Scientist: How does a small protein grip a surface that mixes lysines, exposed hydrophobic side chains and strand backbone? That is the problem posed by this DUF4878 domain-containing protein from Chitinophaga.

The target sequence is: MKYLILFCFTLLVTNCDAQTSPVNVVKEYLSAIDSFDYVKAKKLLILNDNNLKSLQNIKKASDSMTPSKRAKYLSNKKVYHFKEEKVSAETAKIIATNNQGDFTVAIVFNLKKVGNKWLINDYTSDI

The starting minibinder is: MADDYSDDEIVAAAREIKREYPDTEASEAKLAFWVYALLSQGNTLEEAKAEIREALDSGDVRALNQGSGQLDLEKLGRLIRKLQ

Modelled complex:
Amino acid sequence: MKYLILFCFTLLVTNCDAQTSPVNVVKEYLSAIDSFDYVKAKKLLILNDNNLKSLQNIKKASDSMTPSKRAKYLSNKKVYHFKEEKVSAETAKIIATNNQGDFTVAIVFNLKKVGNKWLINDYTSDI
Amino acid sequence: MADDYSDDEIVAAAREIKREYPDTEASEAKLAFWVYALLSQGNTLEEAKAEIREALDSGDVRALNQGSGQLDLEKLGRLIRKLQ
Repeated sequence: MKYLILFCFTLLVTNCDAQTSPVNVVKEYLSAIDSFDYVKAKKLLILNDNNLKSLQNIKKASDSMTPSKRAKYLSNKKVYHFKEEKVSAETAKIIATNNQGDFTVAIVFNLKKVGNKWLINDYTSDI
Repeated sequence: MADDYSDDEIVAAAREIKREYPDTEASEAKLAFWVYALLSQGNTLEEAKAEIREALDSGDVRALNQGSGQLDLEKLGRLIRKLQ
């Protein structure tokens, strides 16, 4: 008269993914720039000289905008299509495009994994 | 500021640089894009032209594509169409 009571174990749901994907980092960066949120934009960059200079210049230009011009940009946020051109364990290349019909703005982002976070190392804009 | 410069001023700057660098692979439309992008970053027109000339002299134009401020895509479209 011995029986074994088997307890059902509760599966622990671990929230292991605190990391934002490379494409989501790019989306957040472009959204932050379009919303003039340079504190957020800075957190998504590798803080190298080129990125700091570029962000400082963008902020300087936006700080000199009239309220009317700023409102225009806030109401006309850009729509991008995103492509993961190359994604590896430590680097990523993401292409954001905005198609205006007779031309396309293409922005190529290169990201590096720093610790457990994806950060933008550099980006270039072209038509 | 980018808003301080008319479409005609930006087009004229692009054409001026193309005349100075006739052998560049950059089209006038690409040159106007670089001018406008540099203006959107708070440069003056003369600073934008100087930066483009410096890049063309060095043969390395990749820096011209780095970063951009807020661009009015309607204005960019007008610039490109004037230079087609």

Colleague: Every structure and outcome here is computational, judged from a predicted interface rather than an assay.

Scientist: The first step is Leu71Ala, in a binder loop. The leucine's backbone hydrogen-bonds to target Lys78.

Colleague: It underperforms in silico. Alanine only grazes target Tyr73 and Lys78, the bond disappears and the binder shifts. The larger side chain may help position this loop.

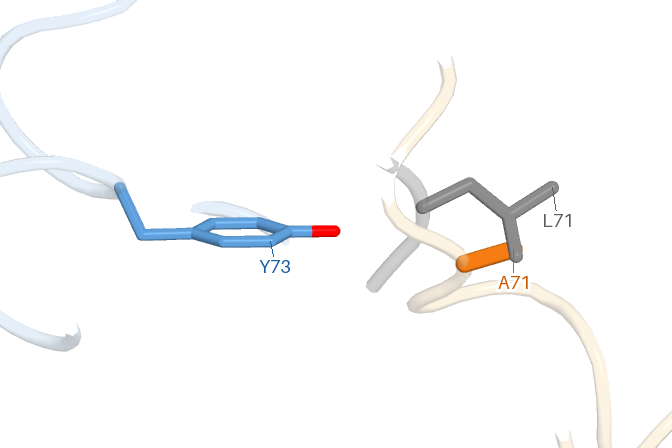
Leu71Ala near target Tyr73, with the old side chain gray, the new one orange and target residues blue. In every panel, a dashed line is a polar contact in that particular model; only those that persist from model to model count as bonds in the text.

Scientist: What about Ser68Leu? This helical serine just brushes target Ile58, Tyr123 and Ser125.

Colleague: That is predicted to be harmless. Leucine rests against target Ile107 and Ser125, so there seems to be room, but with no gain we keep the starting sequence.

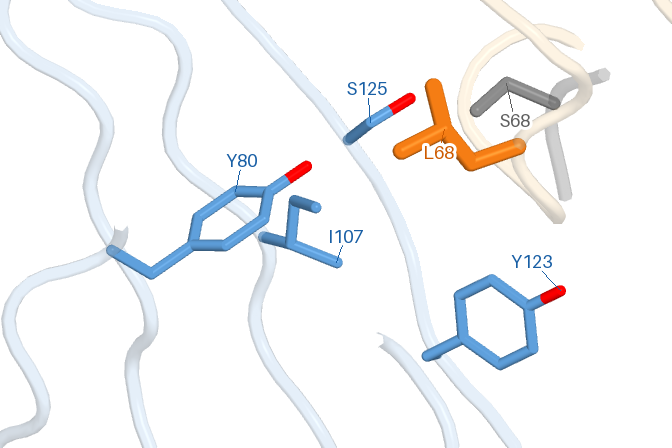
Ser68Leu with target Tyr80, Ile107, Tyr123 and Ser125.

Scientist: Take Arg62Phe, Leu73Gln and Leu76Ile together. Arg62 has no regular partner. In the binder's last helix, Leu73 meets target Lys78 and Gln100, and Leu76 meets target Phe103.

Colleague: The combination is predicted to be very harmful. No reliable binding arrangement emerges, so contacts cannot tell us which change is responsible.

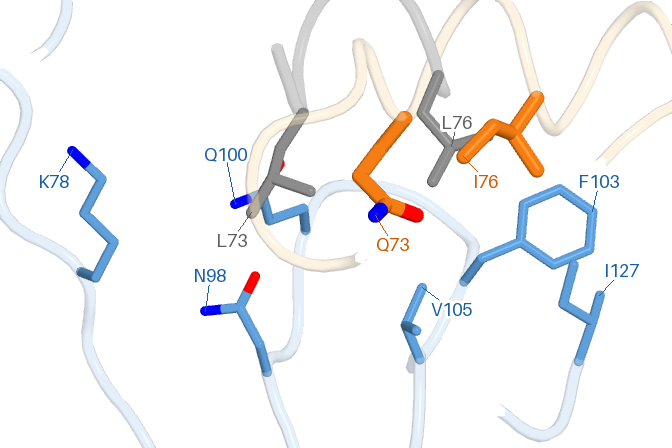
Leu73Gln and Leu76Ile near target Lys78, Gln100 and Phe103.

Scientist: And Tyr36Trp, Asp72Leu and Leu76Ile? Tyr36 makes no lasting contact. Asp72, in the loop, forms salt bridges with target Lys69 and Lys72 and a backbone bond to target Tyr73. Leu76 touches target Phe103.

Colleague: This set underperforms in silico. The binder moves, neither Trp36 nor Leu72 finds a partner, and Ile76 reaches target Phe103 and Ile127. Removing a negative charge beside lysines is a plausible cost, though it isn't isolated.

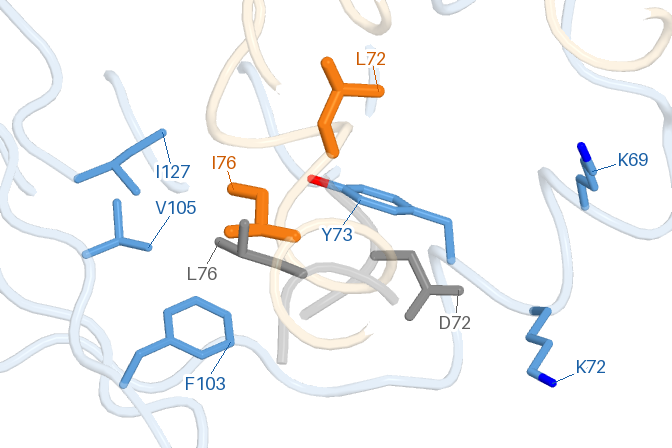
Leu76Ile and Asp72Leu with target Lys69, Lys72, Phe103 and Ile127.

Scientist: Then what does Leu76Ile do alone, against that same target Phe103?

Colleague: It is predicted to be helpful, and gives us a new working design. Isoleucine keeps the contact, while binder Lys30 and Asn65 gain hydrogen bonds to the backbone of target Ile127 and Ser125. The different branching may seat the helix better, and the earlier losses probably involved the accompanying changes.

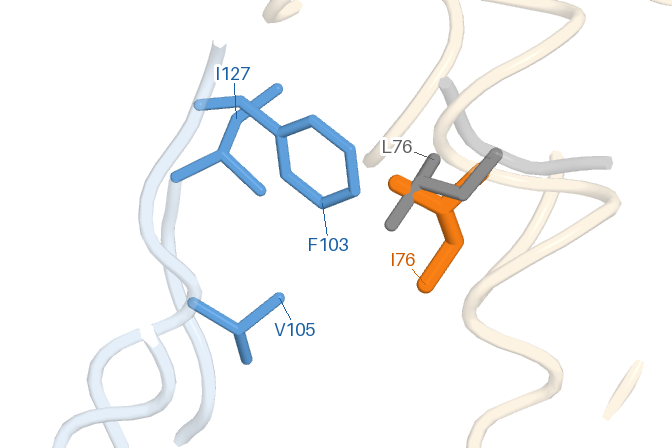
Leu76Ile with target Phe103, Val105 and Ile127.

Scientist: Next come Phe33Trp and Leu73Tyr. Helical Phe33 lies against target Ser125, Asp126 and Ile127, while Leu73 now touches only target Lys78.

Colleague: The pair outperforms the working design in silico, and both are carried forward. Trp33 keeps the same neighbors. Tyr73 spreads across target Lys78, Asn98, Gln100 and Val105 and hydrogen-bonds to target Tyr80. A ring with a polar tip seems suited to that mixed patch, though tryptophan may contribute too.

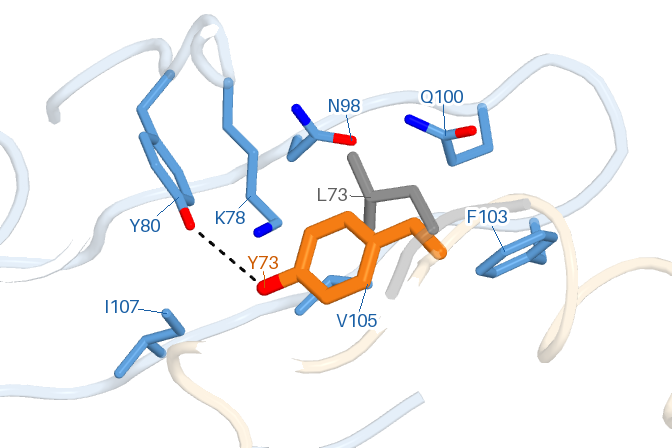
Leu73Tyr with target Lys78, Tyr80, Asn98, Gln100 and Val105.

Scientist: How about Gln70Pro? This loop glutamine contacts target Ile33, Phe36 and Ile58, with hydrogen bonds to the Ile33 backbone and to target Tyr73.

Colleague: The prediction is neutral, so glutamine stays. Proline nestles among target Phe36, Ala61, Ser62, Met65 and Tyr73, perhaps trading hydrogen bonds for comparable packing.

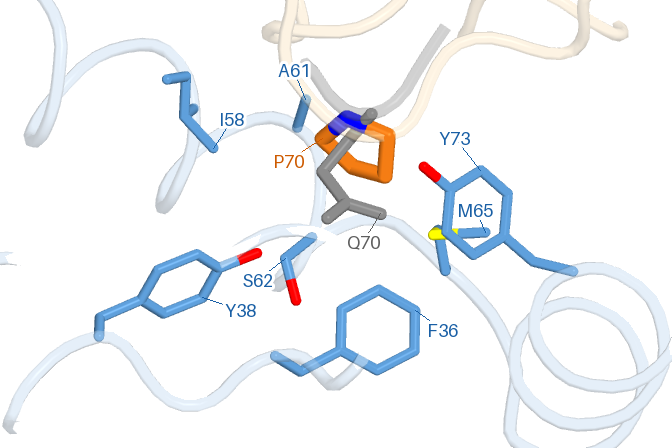
Gln70Pro with target Phe36, Ala61, Ser62, Met65 and Tyr73.

Scientist: Consider Ala26Val, Asn65Asp and Ile76Leu. Ala26 sits in a loop without a target partner. Helical Asn65 touches target Thr124 and pairs backbone to backbone with target Ser125. Ile76 meets target Phe103.

Colleague: Together they are predicted to be helpful, and all enter the working design. Val26 makes no steady contact, Asp65 bonds to the backbone of target Ser125, and Leu76 spans target Phe103 and Ile127. Binder Gln41 also gains target Lys60 and Ala61. Credit can't be divided, but the best choice at binder position 76 may depend on its surroundings.

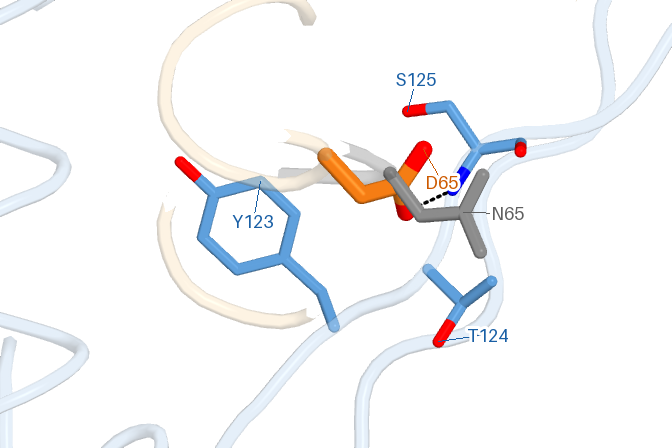
Asn65Asp with target Tyr123, Thr124 and Ser125.

Scientist: Glu74Lys reverses a charge on the last helix, where the glutamate pairs with target Lys72. What happens?

Colleague: It is predicted to be harmless, with no gain, so Glu74 remains. Lysine merely skims target Gln100. The salt bridge appears dispensable, as exposed ones often are.

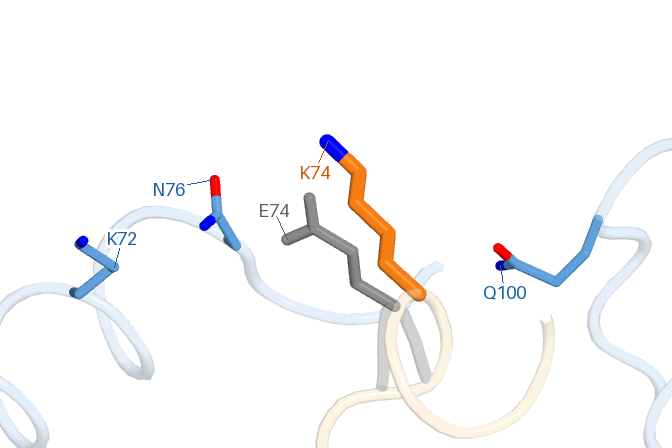
Glu74Lys with target Lys72, Asn76 and Gln100.

Scientist: Now Lys30Glu, Trp33Phe and Tyr73Leu. Lys30 bonds to the backbone of target Ser125, Trp33 covers target Val105, Ser125 and Ile127, and Tyr73 occupies the patch around target Tyr80.

Colleague: That underperforms badly in silico, and the model cannot place the binder with confidence. It undoes the helpful aromatic pair and puts a negative charge near target Asp126. Either could matter.

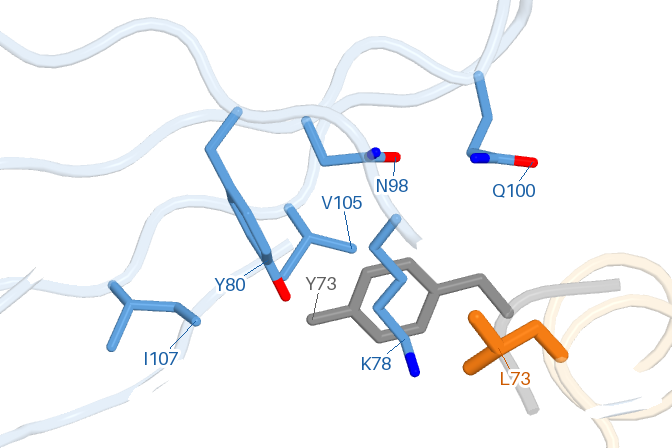
Tyr73Leu laid onto the earlier design's pose, near target Lys78, Tyr80, Asn98 and Gln100.

Scientist: What of Asp65Asn, Leu71Phe and Leu76Glu? Asp65 bonds to target Ser125, Leu71's backbone to target Lys78, and Leu76 touches target Phe103 and Ile127.

Colleague: These are predicted to be harmful. The binder shifts, and Asn65 regains its earlier contacts. Phe71 lies among target Phe36, Met65, Tyr73 and their neighbors but loses the backbone bond, while Glu76 retains only target Phe103. A charge on that hydrophobic patch is one suspect, the bulkier loop another.

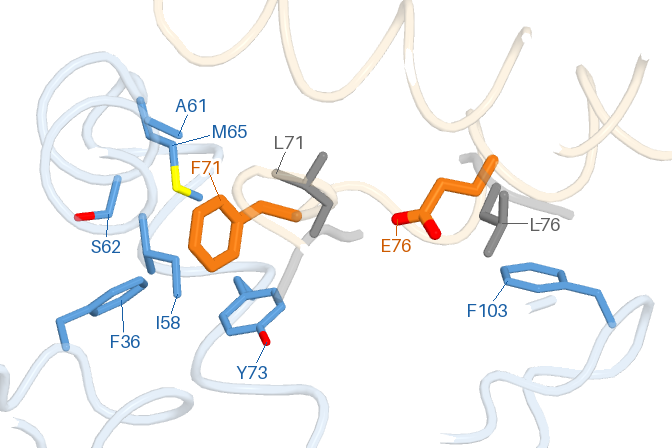
Leu71Phe and Leu76Glu with target Phe36, Met65, Tyr73 and Phe103.

Scientist: Lys30Arg and Leu76Met both preserve chemical class. Again, the lysine bonds to target Ser125, and the leucine meets target Phe103 and Ile127.

Colleague: In silico, the pair underperforms by a wide margin. Arg30 keeps the bond and adds a salt bridge to target Asp126. Met76 loses target Ile127, and binder Asp65 loses its hydrogen bond. Those differences hardly explain so large a drop, since the helpful Ile76 also touched only target Phe103.

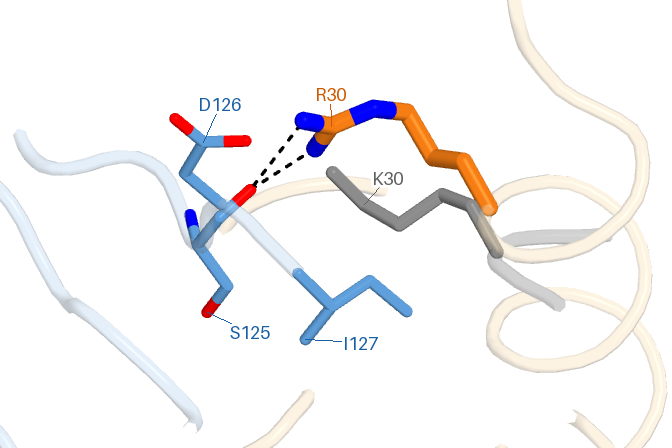
Lys30Arg with target Ser125, Asp126 and Ile127.

Scientist: And Gln66Arg? This helical glutamine hydrogen-bonds to target Asn51, Ser54 and Tyr123, and also leans against that tyrosine.

Colleague: The change is predicted to be harmful. Arginine touches only target Asn50. Glutamine's amide both donates and accepts hydrogen bonds, whereas arginine's longer side chain only donates, so it probably cannot link the same helix and strand.

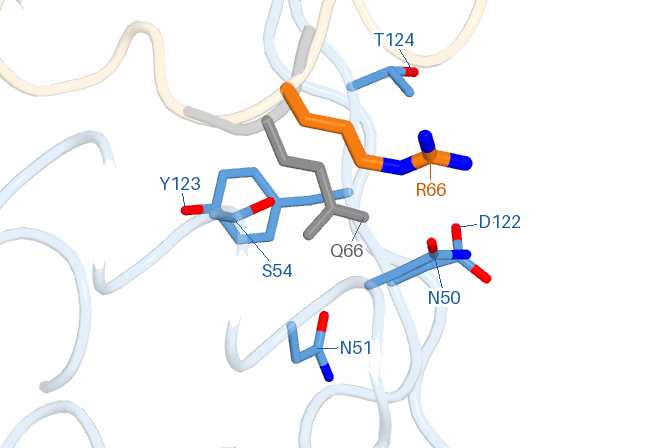
Gln66Arg with target Asn50, Asn51, Ser54 and Tyr123.

Scientist: Suppose we combine Gln41Asp and Glu74His. Gln41 lies along a target helix at Asn57, Lys60 and Ala61, and Glu74 pairs with target Lys72.

Colleague: They are predicted to be strongly harmful. Asp41 scarcely reaches that helix, and His74 has no stable partner. Since lysine is tolerated at binder position 74, the shorter, charged Asp41 is the likelier cause, though it isn't tested alone.

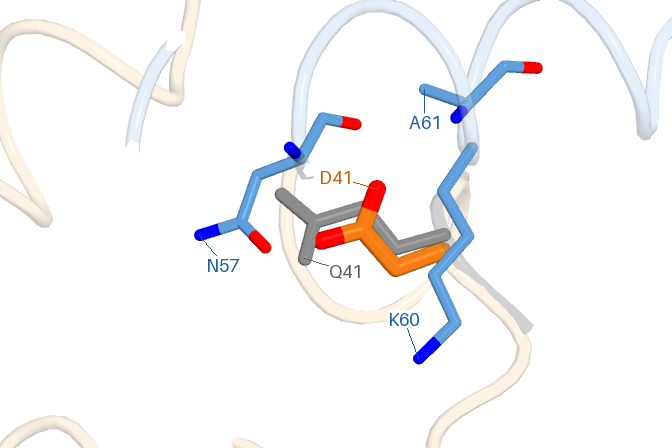
Gln41Asp with target Asn57, Lys60 and Ala61.

Scientist: Near the binder's end, Arg81 forms a salt bridge with target Asp102. How does Arg81Tyr fare?

Colleague: It comes out about even in silico, so arginine stays. Tyrosine makes no persistent contact, which suggests that this salt bridge also contributes little.

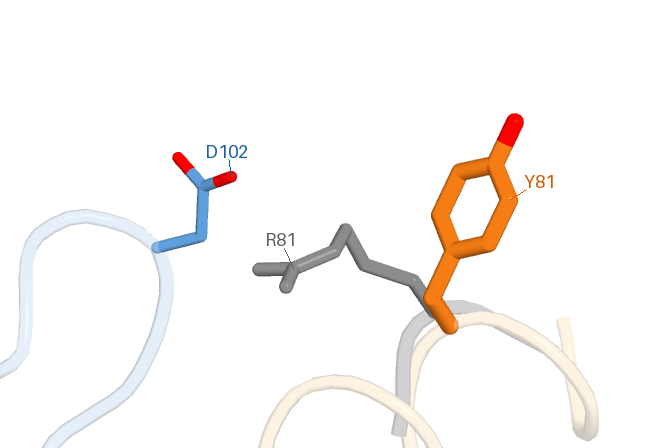
Arg81Tyr with target Asp102.

Scientist: Try Tyr73Asn with Ile80Pro. Tyr73 bonds to target Tyr80 and covers the surrounding patch, while Ile80, on the same helix, meets target Phe103 and Ile127.

Colleague: This step underperforms severely in silico. Asn73 only brushes target Lys78 and Gln100, Pro80 loses contact, and binder Leu76 leaves target Phe103. Losing the ring and putting proline in a helix could each loosen this side of the interface.

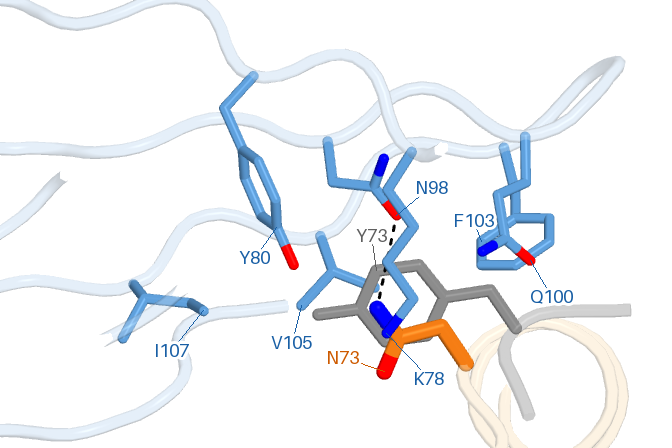
Tyr73Asn with target Lys78, Tyr80, Asn98, Gln100 and Val105.

Scientist: What about Asp65Glu and Gly69Ala? On the same helix, Asp65 bonds to the backbone of target Ser125, and Gly69 lightly touches that serine.

Colleague: The pair is predicted to be harmful. Glu65 contacts target Thr124 and pairs with Ser125 through its own backbone, while Ala69 grazes target Lys78 and Tyr123. Extra bulk may disturb the fit, but the contacts don't settle it.

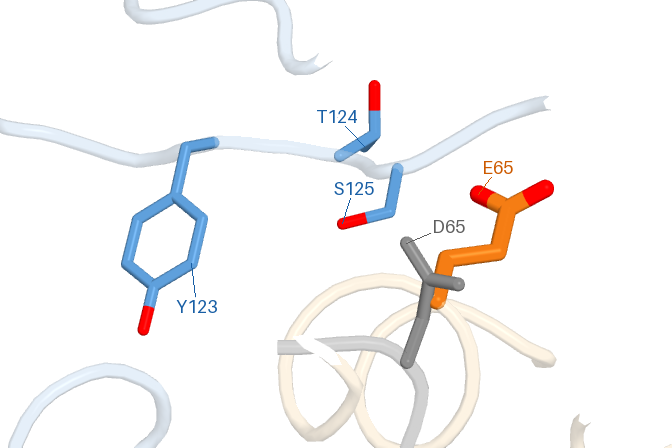
Asp65Glu with target Tyr123, Thr124 and Ser125.

Scientist: Which design is best overall?

Colleague: The working design with Ala26Val, Phe33Trp, Asn65Asp and Leu73Tyr, and leucine restored at position 76. It far outperforms the start in silico, with a confidently predicted interface.

Its sequence is: MADDYSDDEIVAAAREIKREYPDTEVSEAKLAWWVYALLSQGNTLEEAKAEIREALDSGDVRALDQGSGQLDYEKLGRLIRKLQ

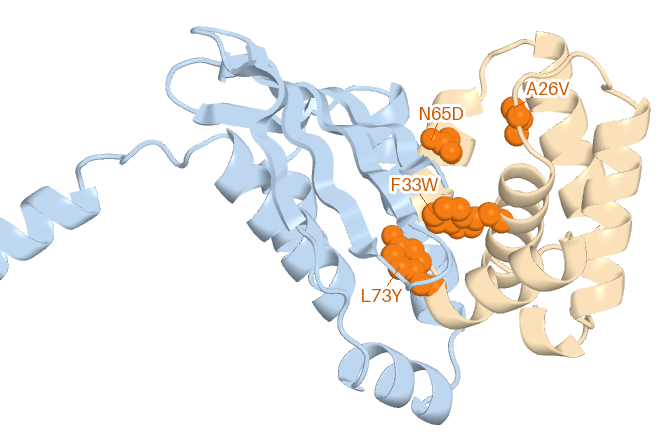
The final complex, with the target pale blue, the binder pale orange and side chains that differ from the start as orange spheres.

Scientist: So what does this target want from a binder?

Colleague: The predictions favor binder Tyr73 on the mixed patch around target Tyr80, together with Trp33 over target Val105 and Ile127. Beside target Phe103, they favor branched hydrophobic side chains: leucine or isoleucine at binder position 76, and isoleucine at 80.

For polar contacts, they favor binder Gln66 linking target Asn51, Ser54 and Tyr123, Gln41 along the target helix, and Lys30 and Asp65 at the backbone of target Ser125. Binder Leu71 appears to support the loop, while the salt bridges from binder Glu74 and Arg81 seem optional.

In the binder, the predictions argue against alanine at 71 and arginine at 66. Less certainly, because these changes come in groups, they disfavor replacing Lys30, shortening Gln41, removing the charge at 72, losing the ring at 73, or placing glutamate or methionine at 76 or proline at 80.